# Fitting a helical minibinder to a YokE-like PH domain

A tryptophan sits on a strand of our target, a YokE-like PH domain-containing protein from Spirochaetota, offering its broad aromatic ring to a 75-residue helical minibinder. Every structure and binding effect described here is inferred by computation, and none has been observed in an experiment.

Target sequence: MDASVEAFWAGFEKETGEKALCRTMGQYFPSPKDRSDWGLLVLSPSGLRFRKTPSENWFASIFKASSSAVPSRSEDDLVIPYSSINRISLPPKKFLDFLFGTPFCAFTVSYQHDGKEKEARFAADPKSDILARLHASIQAQ

Starting binder: QISAKELLEILREAIKLAEEIIKKASKEEKDGIEELIDSLQSMKNFLKTMPADKEDREFMKRIVKKIIEKLKKLQ

Predicted starting complex, target first:
């Protein structure tokens, strides 16, 4: 477990070319009414990254791709450079509470991508300091 | 301090419970229960494929316990 965790992060840093300075499990909400994705929220020197949990294969598609069973995850990552972030805002508390009854550290990142403003919504462990570190990283720009 | 194996067992039980409840769910309830099942499956896949440190496992435990409480009220 711990050895496989260390190997994962060494591979992650080699694949992405950046250190994982702060990391926690979290959720990403692709749209306001869509189902959330669980995965890794990572702060690196250049930006925020979300890596989605690999989808479970209910059928034979993974059997067919046994030599490349898991696609490269860096191509599917959401990557938000700190320099592209316009603001961070907090959604209404009730957005997440009604589903679980547990407080989350929820936040929305407004950022520029291809000349268009986009929003990405996240939820993380309220005990994590990832939001405070994200603020600090943006201010250091 | 919950282990990954213990958490996987709780997740499997929660998925099983949610799958039983969705069989009897109304059309209005199905989307919400499907969302819970997808979330539970995603957390299970996270434990199998991604690094879950102690803090992540405790976070998942808090979430899964709340989901199980809600599912049991629907039984």
């Amino acid at each position: 477990m711990d050895a496989s965790v260390e190997a994962f992060w060494a591979g992650f840093e080699k694949e992405t070319g950046e250190k994982a300075l702060c990391r926690t499990m979290g959720q990403y909400f692709p749209s306001p009414k869509d189902r959330s994705d669980w995965g890794l929220l990572v702060l690196s020197p250049s930006g925020l990254r979300f890596r989605k949990t690999p989808s479970e294969n209910w059928f034979a598609s993974i059997f067919k791709a046994s030599s490349s069973a898991v696609p490269s995850r860096s191509e599917d990552d959401l990557v938000i450079p700190y320099s592209s972030i316009n603001r961070i805002s907090l959604p209404p508390k009730k957005f997440l509470d009604f589903l679980f009854g547990t407080p989350f550290c929820a936040f929305t990142v407004s950022y520029q991508h291809d000349g268009k403003e986009k929003e990405a919504r996240f939820a993380a462990d309220p005990k994590s300091d990832i939001l405070a570190r994200l603020h600090a990283s943006i201010q250091a720009q | 301090q919950i282990s990954a194996k213990e958490l996987l067992e709780i997740l499997r039980e929660a998925i099983k419970l949610a799958e039983e409840i969705i069989k009897k769910a109304s059309k209005e309830e199905k989307d919400g229960i499907e969302e819970l099942i997808d979330s539970l499956q995603s957390m299970k896949n996270f434990l199998k494929t991604m690094p879950a440190d102690k803090e992540d496992r405790e976070f998942m435990k808090r979430i899964v316990k709340k989901i199980i409480e809600k599912l049991k009220k629907l039984q």

That tryptophan is the target's Trp38, and the binder's second and third helices meet over it. Around it, the target presents nonpolar side chains such as Phe8, Met25, Leu40 and Phe100, along with charged loop residues such as Arg35 and Asp125. Each mutant changes the binder and is compared with the working design, the best one so far.

1. Due to Leu36Asp/Met43Tyr/Phe46Met/Phe59Tyr, the predicted interaction is undermined. On the second helix, Asp36 gives up leucine's light touch on the target's Leu99 and Phe100, while Met46 loses phenylalanine's contact with the target's Gly39 and Leu40. Both new tyrosines reach the target's Met25. A charge beside a greasy loop and a lost ring are plausible costs, but the changes cannot be judged separately.

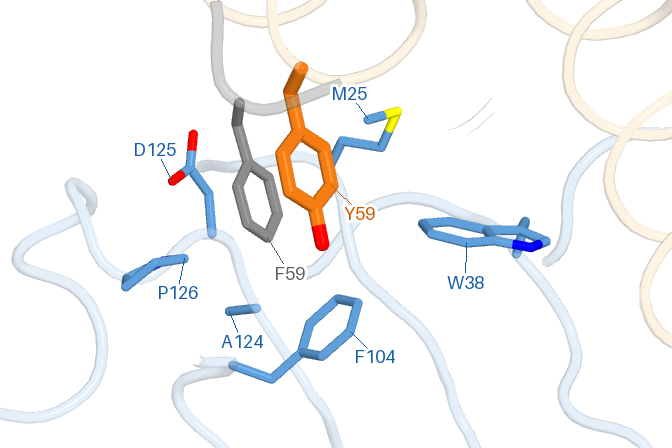
Phe59Tyr among the target's Met25, Trp38, Phe104 and Asp125, with the old side chain gray, the new one orange and target residues blue. The close-ups each come from a single predicted structure, whose polar contacts are dashed; a bond that most other predictions lack is treated as absent in the text.

2. For the Arg62Gln mutant, predicted affinity falls. Arg62, on the third helix, forms a salt bridge with the target's Asp125, despite the nearby positive charge of the target's Lys127. Shorter, uncharged glutamine finds no lasting partner, which suggests that the bridge is worth more than the repulsion costs.

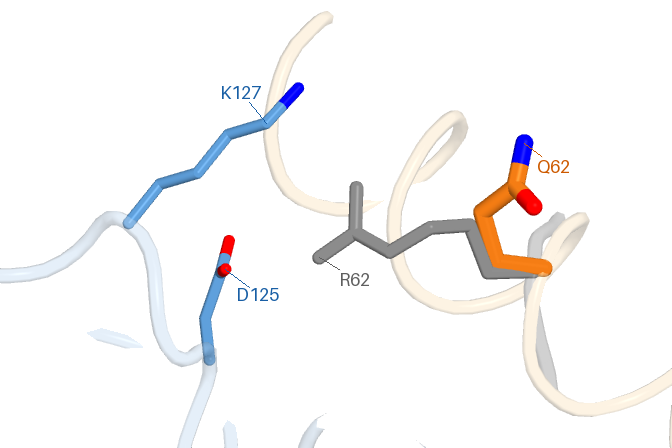
Arg62Gln beside the target's Asp125 and Lys127.

3. Here is the call for Asp38Asn/Asp56Tyr/Phe59Leu/Arg62Lys: predicted binding is sharply down. The mutant cannot be placed reliably on the target, so its contacts are unknown. The replaced residues supply salt bridges to the target's Arg35 and Asp125, a hydrogen bond to its Met25 backbone and a ring against its Trp38. Disturbing them all together may simply be too much.

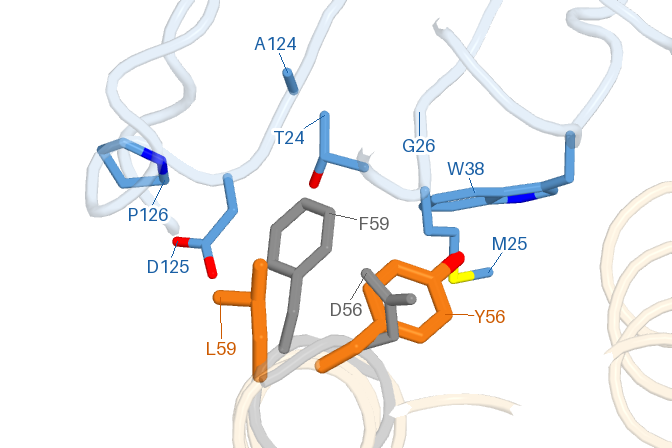
Phe59Leu and Asp56Tyr, with the mutant laid onto the earlier design's pose, near the target's Met25, Trp38 and Asp125.

4. Lys66Tyr is classed as neutral for predicted affinity. The third-helix lysine only grazes the target's Phe100 and Thr102, whereas tyrosine lies against Leu99, Phe100 and Gly101 in the same loop. Elsewhere, the binder's Glu34 loses its salt bridge to the target's Arg35, possibly offsetting the added packing.

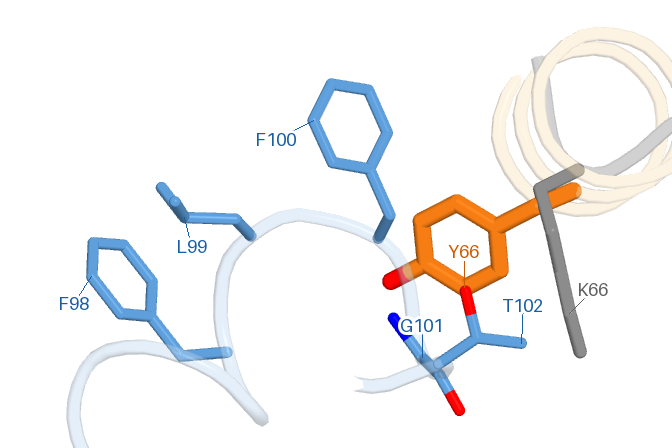
Lys66Tyr at the target's loop around Leu99, Phe100 and Gly101.

5. With Gln41Lys/Lys70Arg, the predicted interaction is essentially undisturbed. Binder position 41 stays clear of the target with either side chain. Near the end of the third helix, Lys70 hydrogen-bonds to the backbone of the target's Phe98 and Leu99, and arginine bonds to that of Phe100 instead. One long, positive donor seems to substitute for another.

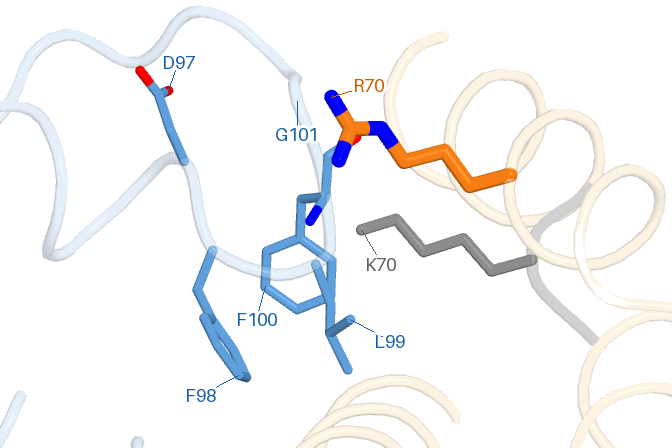
Lys70Arg next to the target's Phe98, Leu99 and Phe100.

6. For Asp38Phe, predicted affinity stays level. This second-helix position loses its salt bridge with the target's Arg35, but the new ring still rests against the arginine. The binder's Glu35 now forms a bridge of its own, so neighboring acids may be able to cover for one another.

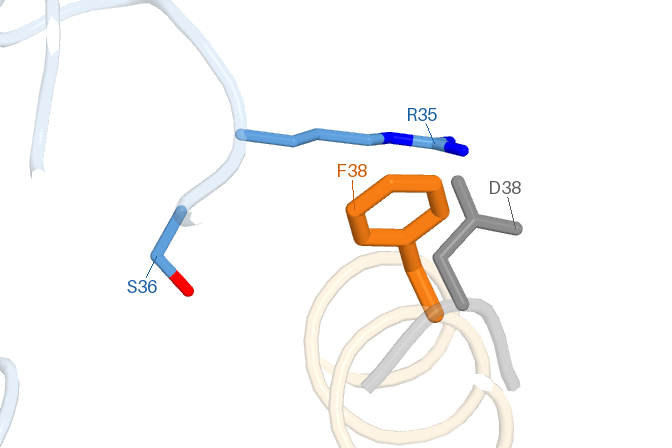
Asp38Phe beside the target's Arg35 and Ser36.

7. The call for Thr49Ala is that predicted binding is flat. Late in the second helix, alanine keeps threonine's contact with the target's Pro54 and also meets the target's own Phe59. A methyl group is apparently enough here.

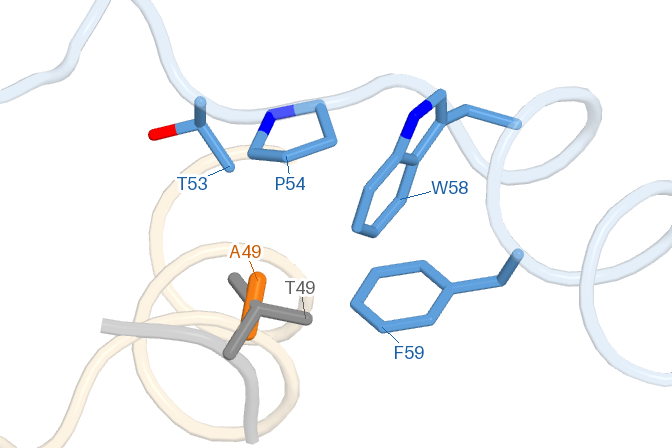
Thr49Ala near the target's Pro54 and Phe59.

8. Glu34Gly/Asp56Gln is predicted to be strongly affinity-reducing. Gly34 trades a salt bridge with the target's Arg35 for a backbone hydrogen bond. Early in the third helix, Asp56 hydrogen-bonds to the target's Met25 backbone, but the longer glutamine only brushes that area. Mutant 4 loses the Glu34 bridge without evident harm, which points toward position 56, although glycine could also weaken the second helix.

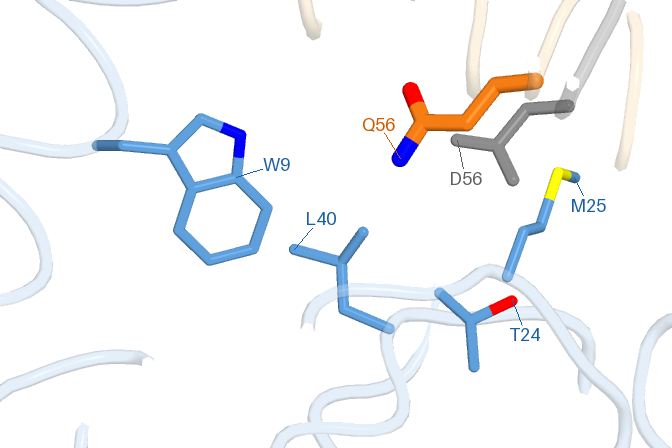
Asp56Gln near the target's Trp9, Thr24, Met25 and Leu40.

9. Due to Met50Phe, the predicted interaction is reinforced. At the end of the second helix, methionine lies among the target's Phe8, Leu40, Arg51 and Pro54. Phenylalanine lets go of Pro54, keeps the others and adds the target's Lys52 and Thr53, while the binder's Asp56 gains a hydrogen bond to the target's Thr24. A flat, rigid ring probably fills this space better than a flexible chain. This mutant becomes the working design.

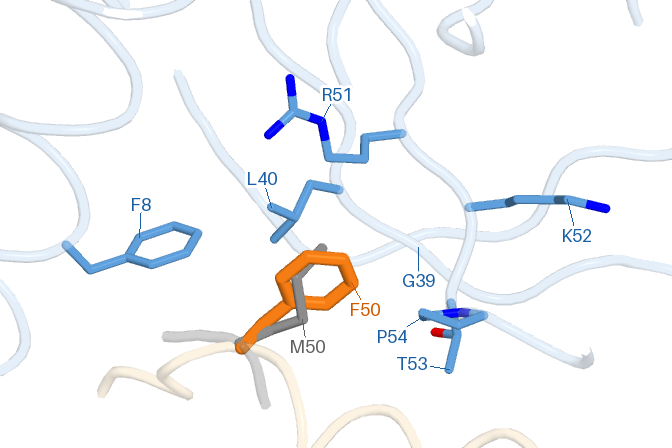
Met50Phe among the target's Phe8, Leu40, Arg51, Lys52 and Thr53.

10. For Phe50Tyr, predicted affinity rises. The ring stays against the target's Phe8, Leu40, Arg51 and Thr53, and the residue now hydrogen-bonds to the backbone of the target's Lys52. Since the only addition is a hydroxyl, the likely lesson is that this nonpolar patch has a polar edge worth satisfying. Tyr50 is carried forward.

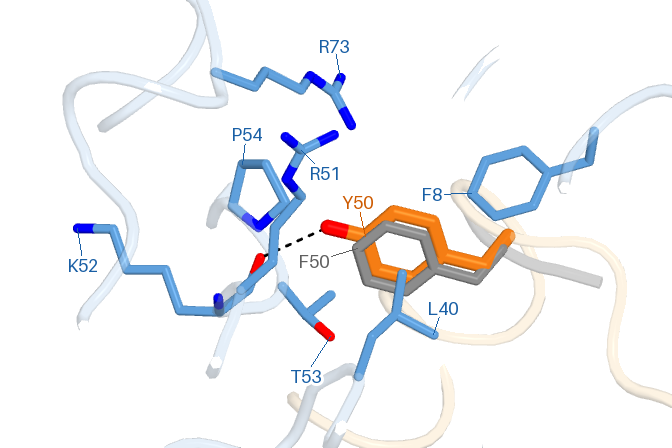
Phe50Tyr with the target's Phe8, Leu40, Arg51 and Lys52.

11. The call for Leu36Met/Lys66Ser is that predicted binding is up. Met36 leans on the target's Phe100, much as leucine does. Ser66 replaces a barely engaged lysine and hydrogen-bonds to the target's Thr102. The binder's Ser39 and Ile67 also settle against Phe100, although Ser39 loses its bond to the target's Trp38. A closer fit along this loop may explain the gain, and both changes join the working design.

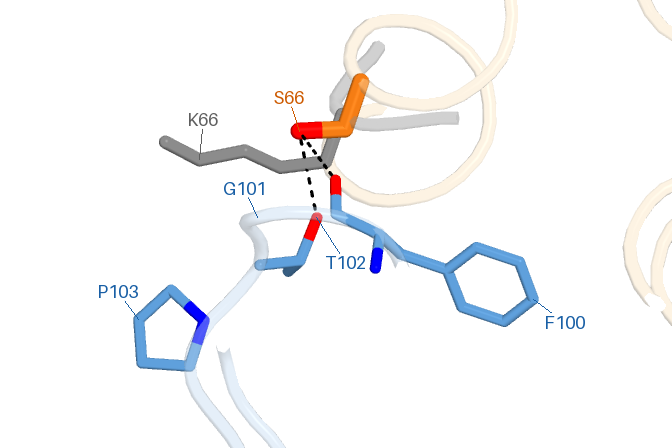
Lys66Ser beside the target's Phe100, Thr102 and Pro103.

12. Ile22Leu/Gly32Glu/Tyr50Met/Ile63Val is classed as affinity-reducing in the prediction. Leu22, on the first helix, stays away from the target, and Glu32 only skims the target's Phe100. The smaller Val63 loses the target's Trp38, while Met50 loses the target's Phe8 and the bond to its Lys52 backbone. Mutants 9 and 10 make the missing tyrosine a likely cause, though the others may contribute.

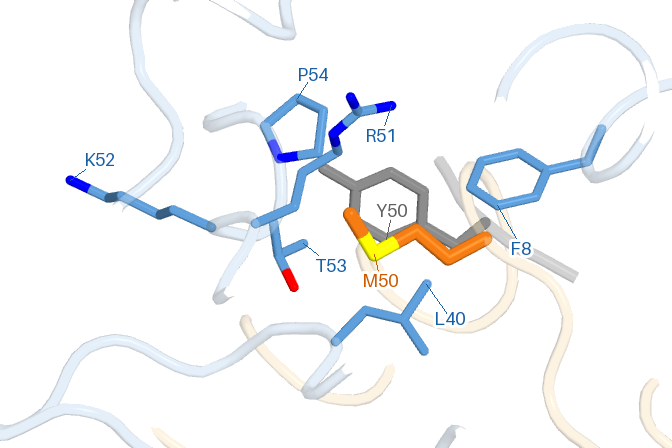
Tyr50Met among the target's Phe8, Leu40, Arg51 and Lys52.

13. With Thr49Ala, now tested beside Tyr50, the predicted interaction is undisturbed. Alanine again keeps the contact with the target's Pro54, which the binder's Tyr50 now touches too. Threonine's hydroxyl appears dispensable, but removing it brings no clear benefit, so Thr49 stays.

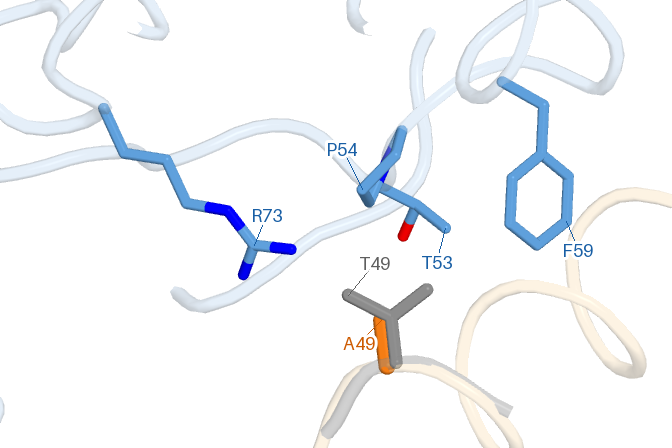
Thr49Ala next to the target's Thr53 and Pro54.

14. For Tyr50Ile/Arg62Pro, predicted affinity falls steeply. Isoleucine still touches the target's Phe8 and Leu40 but no longer reaches its Arg51, Lys52 or Thr53. Proline forfeits the salt bridge to the target's Asp125 and, lacking a backbone NH, may distort the third helix. Losing both anchors probably accounts for the large drop.

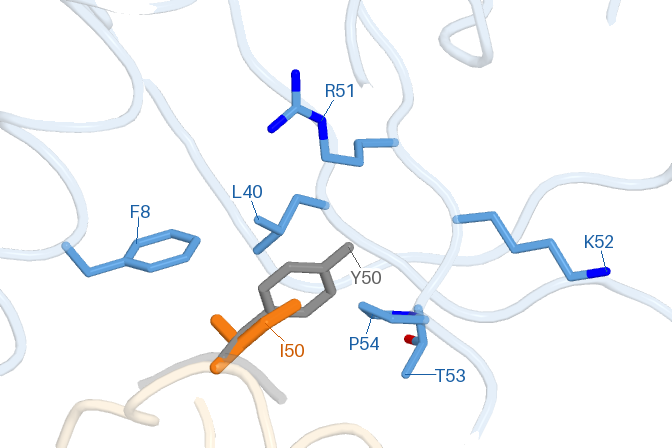
Tyr50Ile with the target's Phe8, Leu40, Arg51 and Thr53.

15. The call for Arg62Trp is that predicted binding is down. Tryptophan spreads over the target's Thr102, Pro103 and Pro126, but the salt bridge to its Asp125 is gone, and the binder's Asp56 loses its bond to the target's Thr24. Together with the glutamine result, this suggests that neither bulk nor neutral polarity replaces arginine's charge pairing.

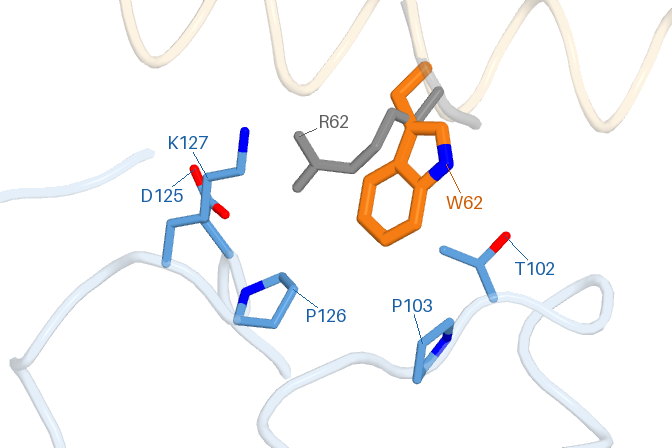
Arg62Trp near the target's Thr102, Pro103, Asp125 and Pro126.

16. Met36Leu/Pro51Ala is predicted to be affinity-neutral. Leucine keeps the contact with the target's Phe100, and Ala51, in the loop between the second and third helices, touches the target's Val5 and Phe8 just as proline does. This hints that Ser66 matters more than Met36 in mutant 11, though the accompanying alanine leaves that unproven.

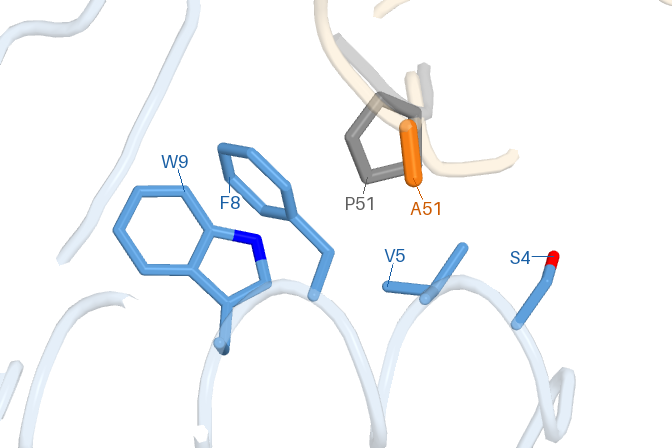
Pro51Ala beside the target's Val5 and Phe8.

17. With Lys70Arg alone, the predicted interaction is undisturbed. Both side chains lie along the target's Phe100, and arginine adds a hydrogen bond to that residue's backbone. The contacts do not explain why the extra bond earns nothing. The working design keeps lysine.

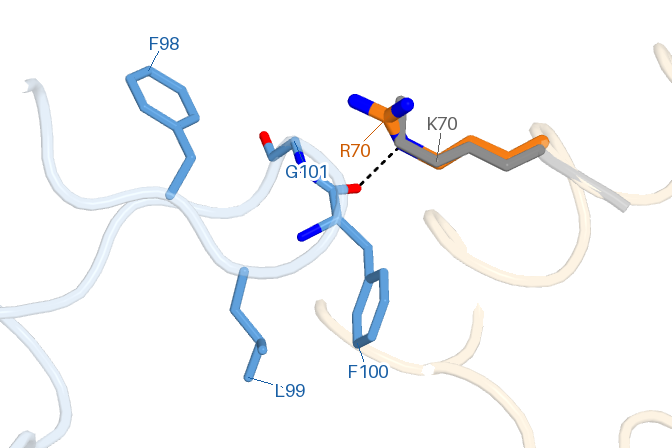
Lys70Arg at the target's Leu99, Phe100 and Gly101.

18. For Met43Phe/Pro51Gly/Phe59Tyr/Lys70Arg, predicted affinity rises. Phe43, on the second helix, spans the target's Met25 and Trp38, where methionine meets only the tryptophan. Gly51 largely withdraws from the target, Tyr59 keeps the target's Met25, Ala124 and Asp125 but releases its Phe104 and Pro126, and Arg70 stays on its Phe100. The binder also gains a salt bridge from Glu34 to the target's Arg35, and hydrogen bonds from Ser39 and Asn45 to the target's Trp38 and Pro54 backbone, respectively. Phe43 is a tempting explanation, but mutant 1 also has rings at 43 and 59 and fares worse, so credit belongs to the combination. All four changes are kept.

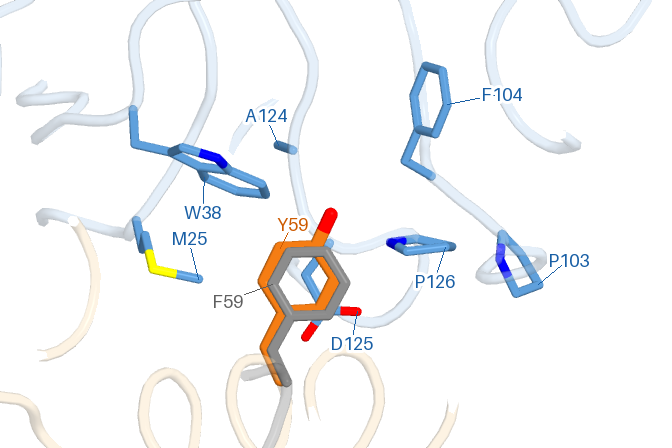
Phe59Tyr among the target's Met25, Trp38, Ala124 and Asp125.

Mutant 18 is the best design overall, with a confidently modelled interface and far better predicted binding than the start. It carries Leu36Met/Met43Phe/Met50Tyr/Pro51Gly/Phe59Tyr/Lys66Ser/Lys70Arg.

Final binder: QISAKELLEILREAIKLAEEIIKKASKEEKDGIEEMIDSLQSFKNFLKTYGADKEDREYMKRIVKSIIERLKKLQ

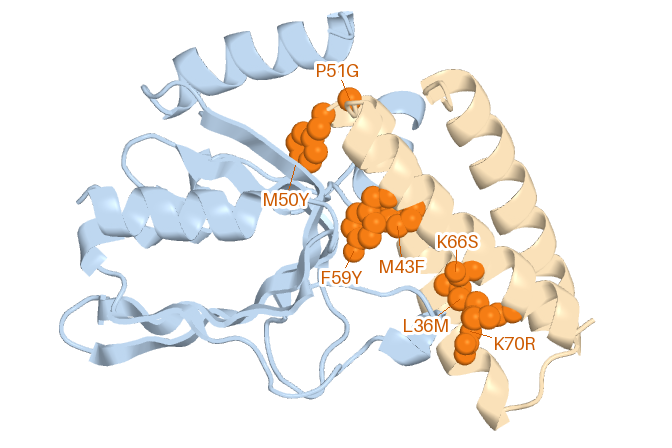
The final complex, with the target pale blue, the binder pale orange and the side chains that differ from the start shown as orange spheres.

So what does this target want? The predictions most clearly favor two binder residues, each supported by single changes. Position 50 does best with tyrosine, which lays a ring against the target's Phe8 and Leu40 and bonds to its Lys52 backbone. Position 62 does best with arginine, paired with the target's Asp125.

Evidence from combined changes also favors a short acid at binder position 56, bonding to the target's Thr24 and Met25, and a serine at 66 facing its Thr102. The best design covers the target's Met25 and Trp38 with rings at 43, 46 and 59 and isoleucine at 63. It meets the target's Phe100 with nonpolar residues at 36 and 67, and its Arg35 with a cluster of acids. Binder positions 38, 41, 49, 51 and 70 tolerate the substitutions tried.

The predictions argue against removing the ring at 50 or the charge at 62, and, less directly, against enlarging Asp56, charging position 36 or putting proline in the third helix. Added contact alone is no guarantee: the modelled interface seems to favor side chains that combine close packing with a well-placed polar partner.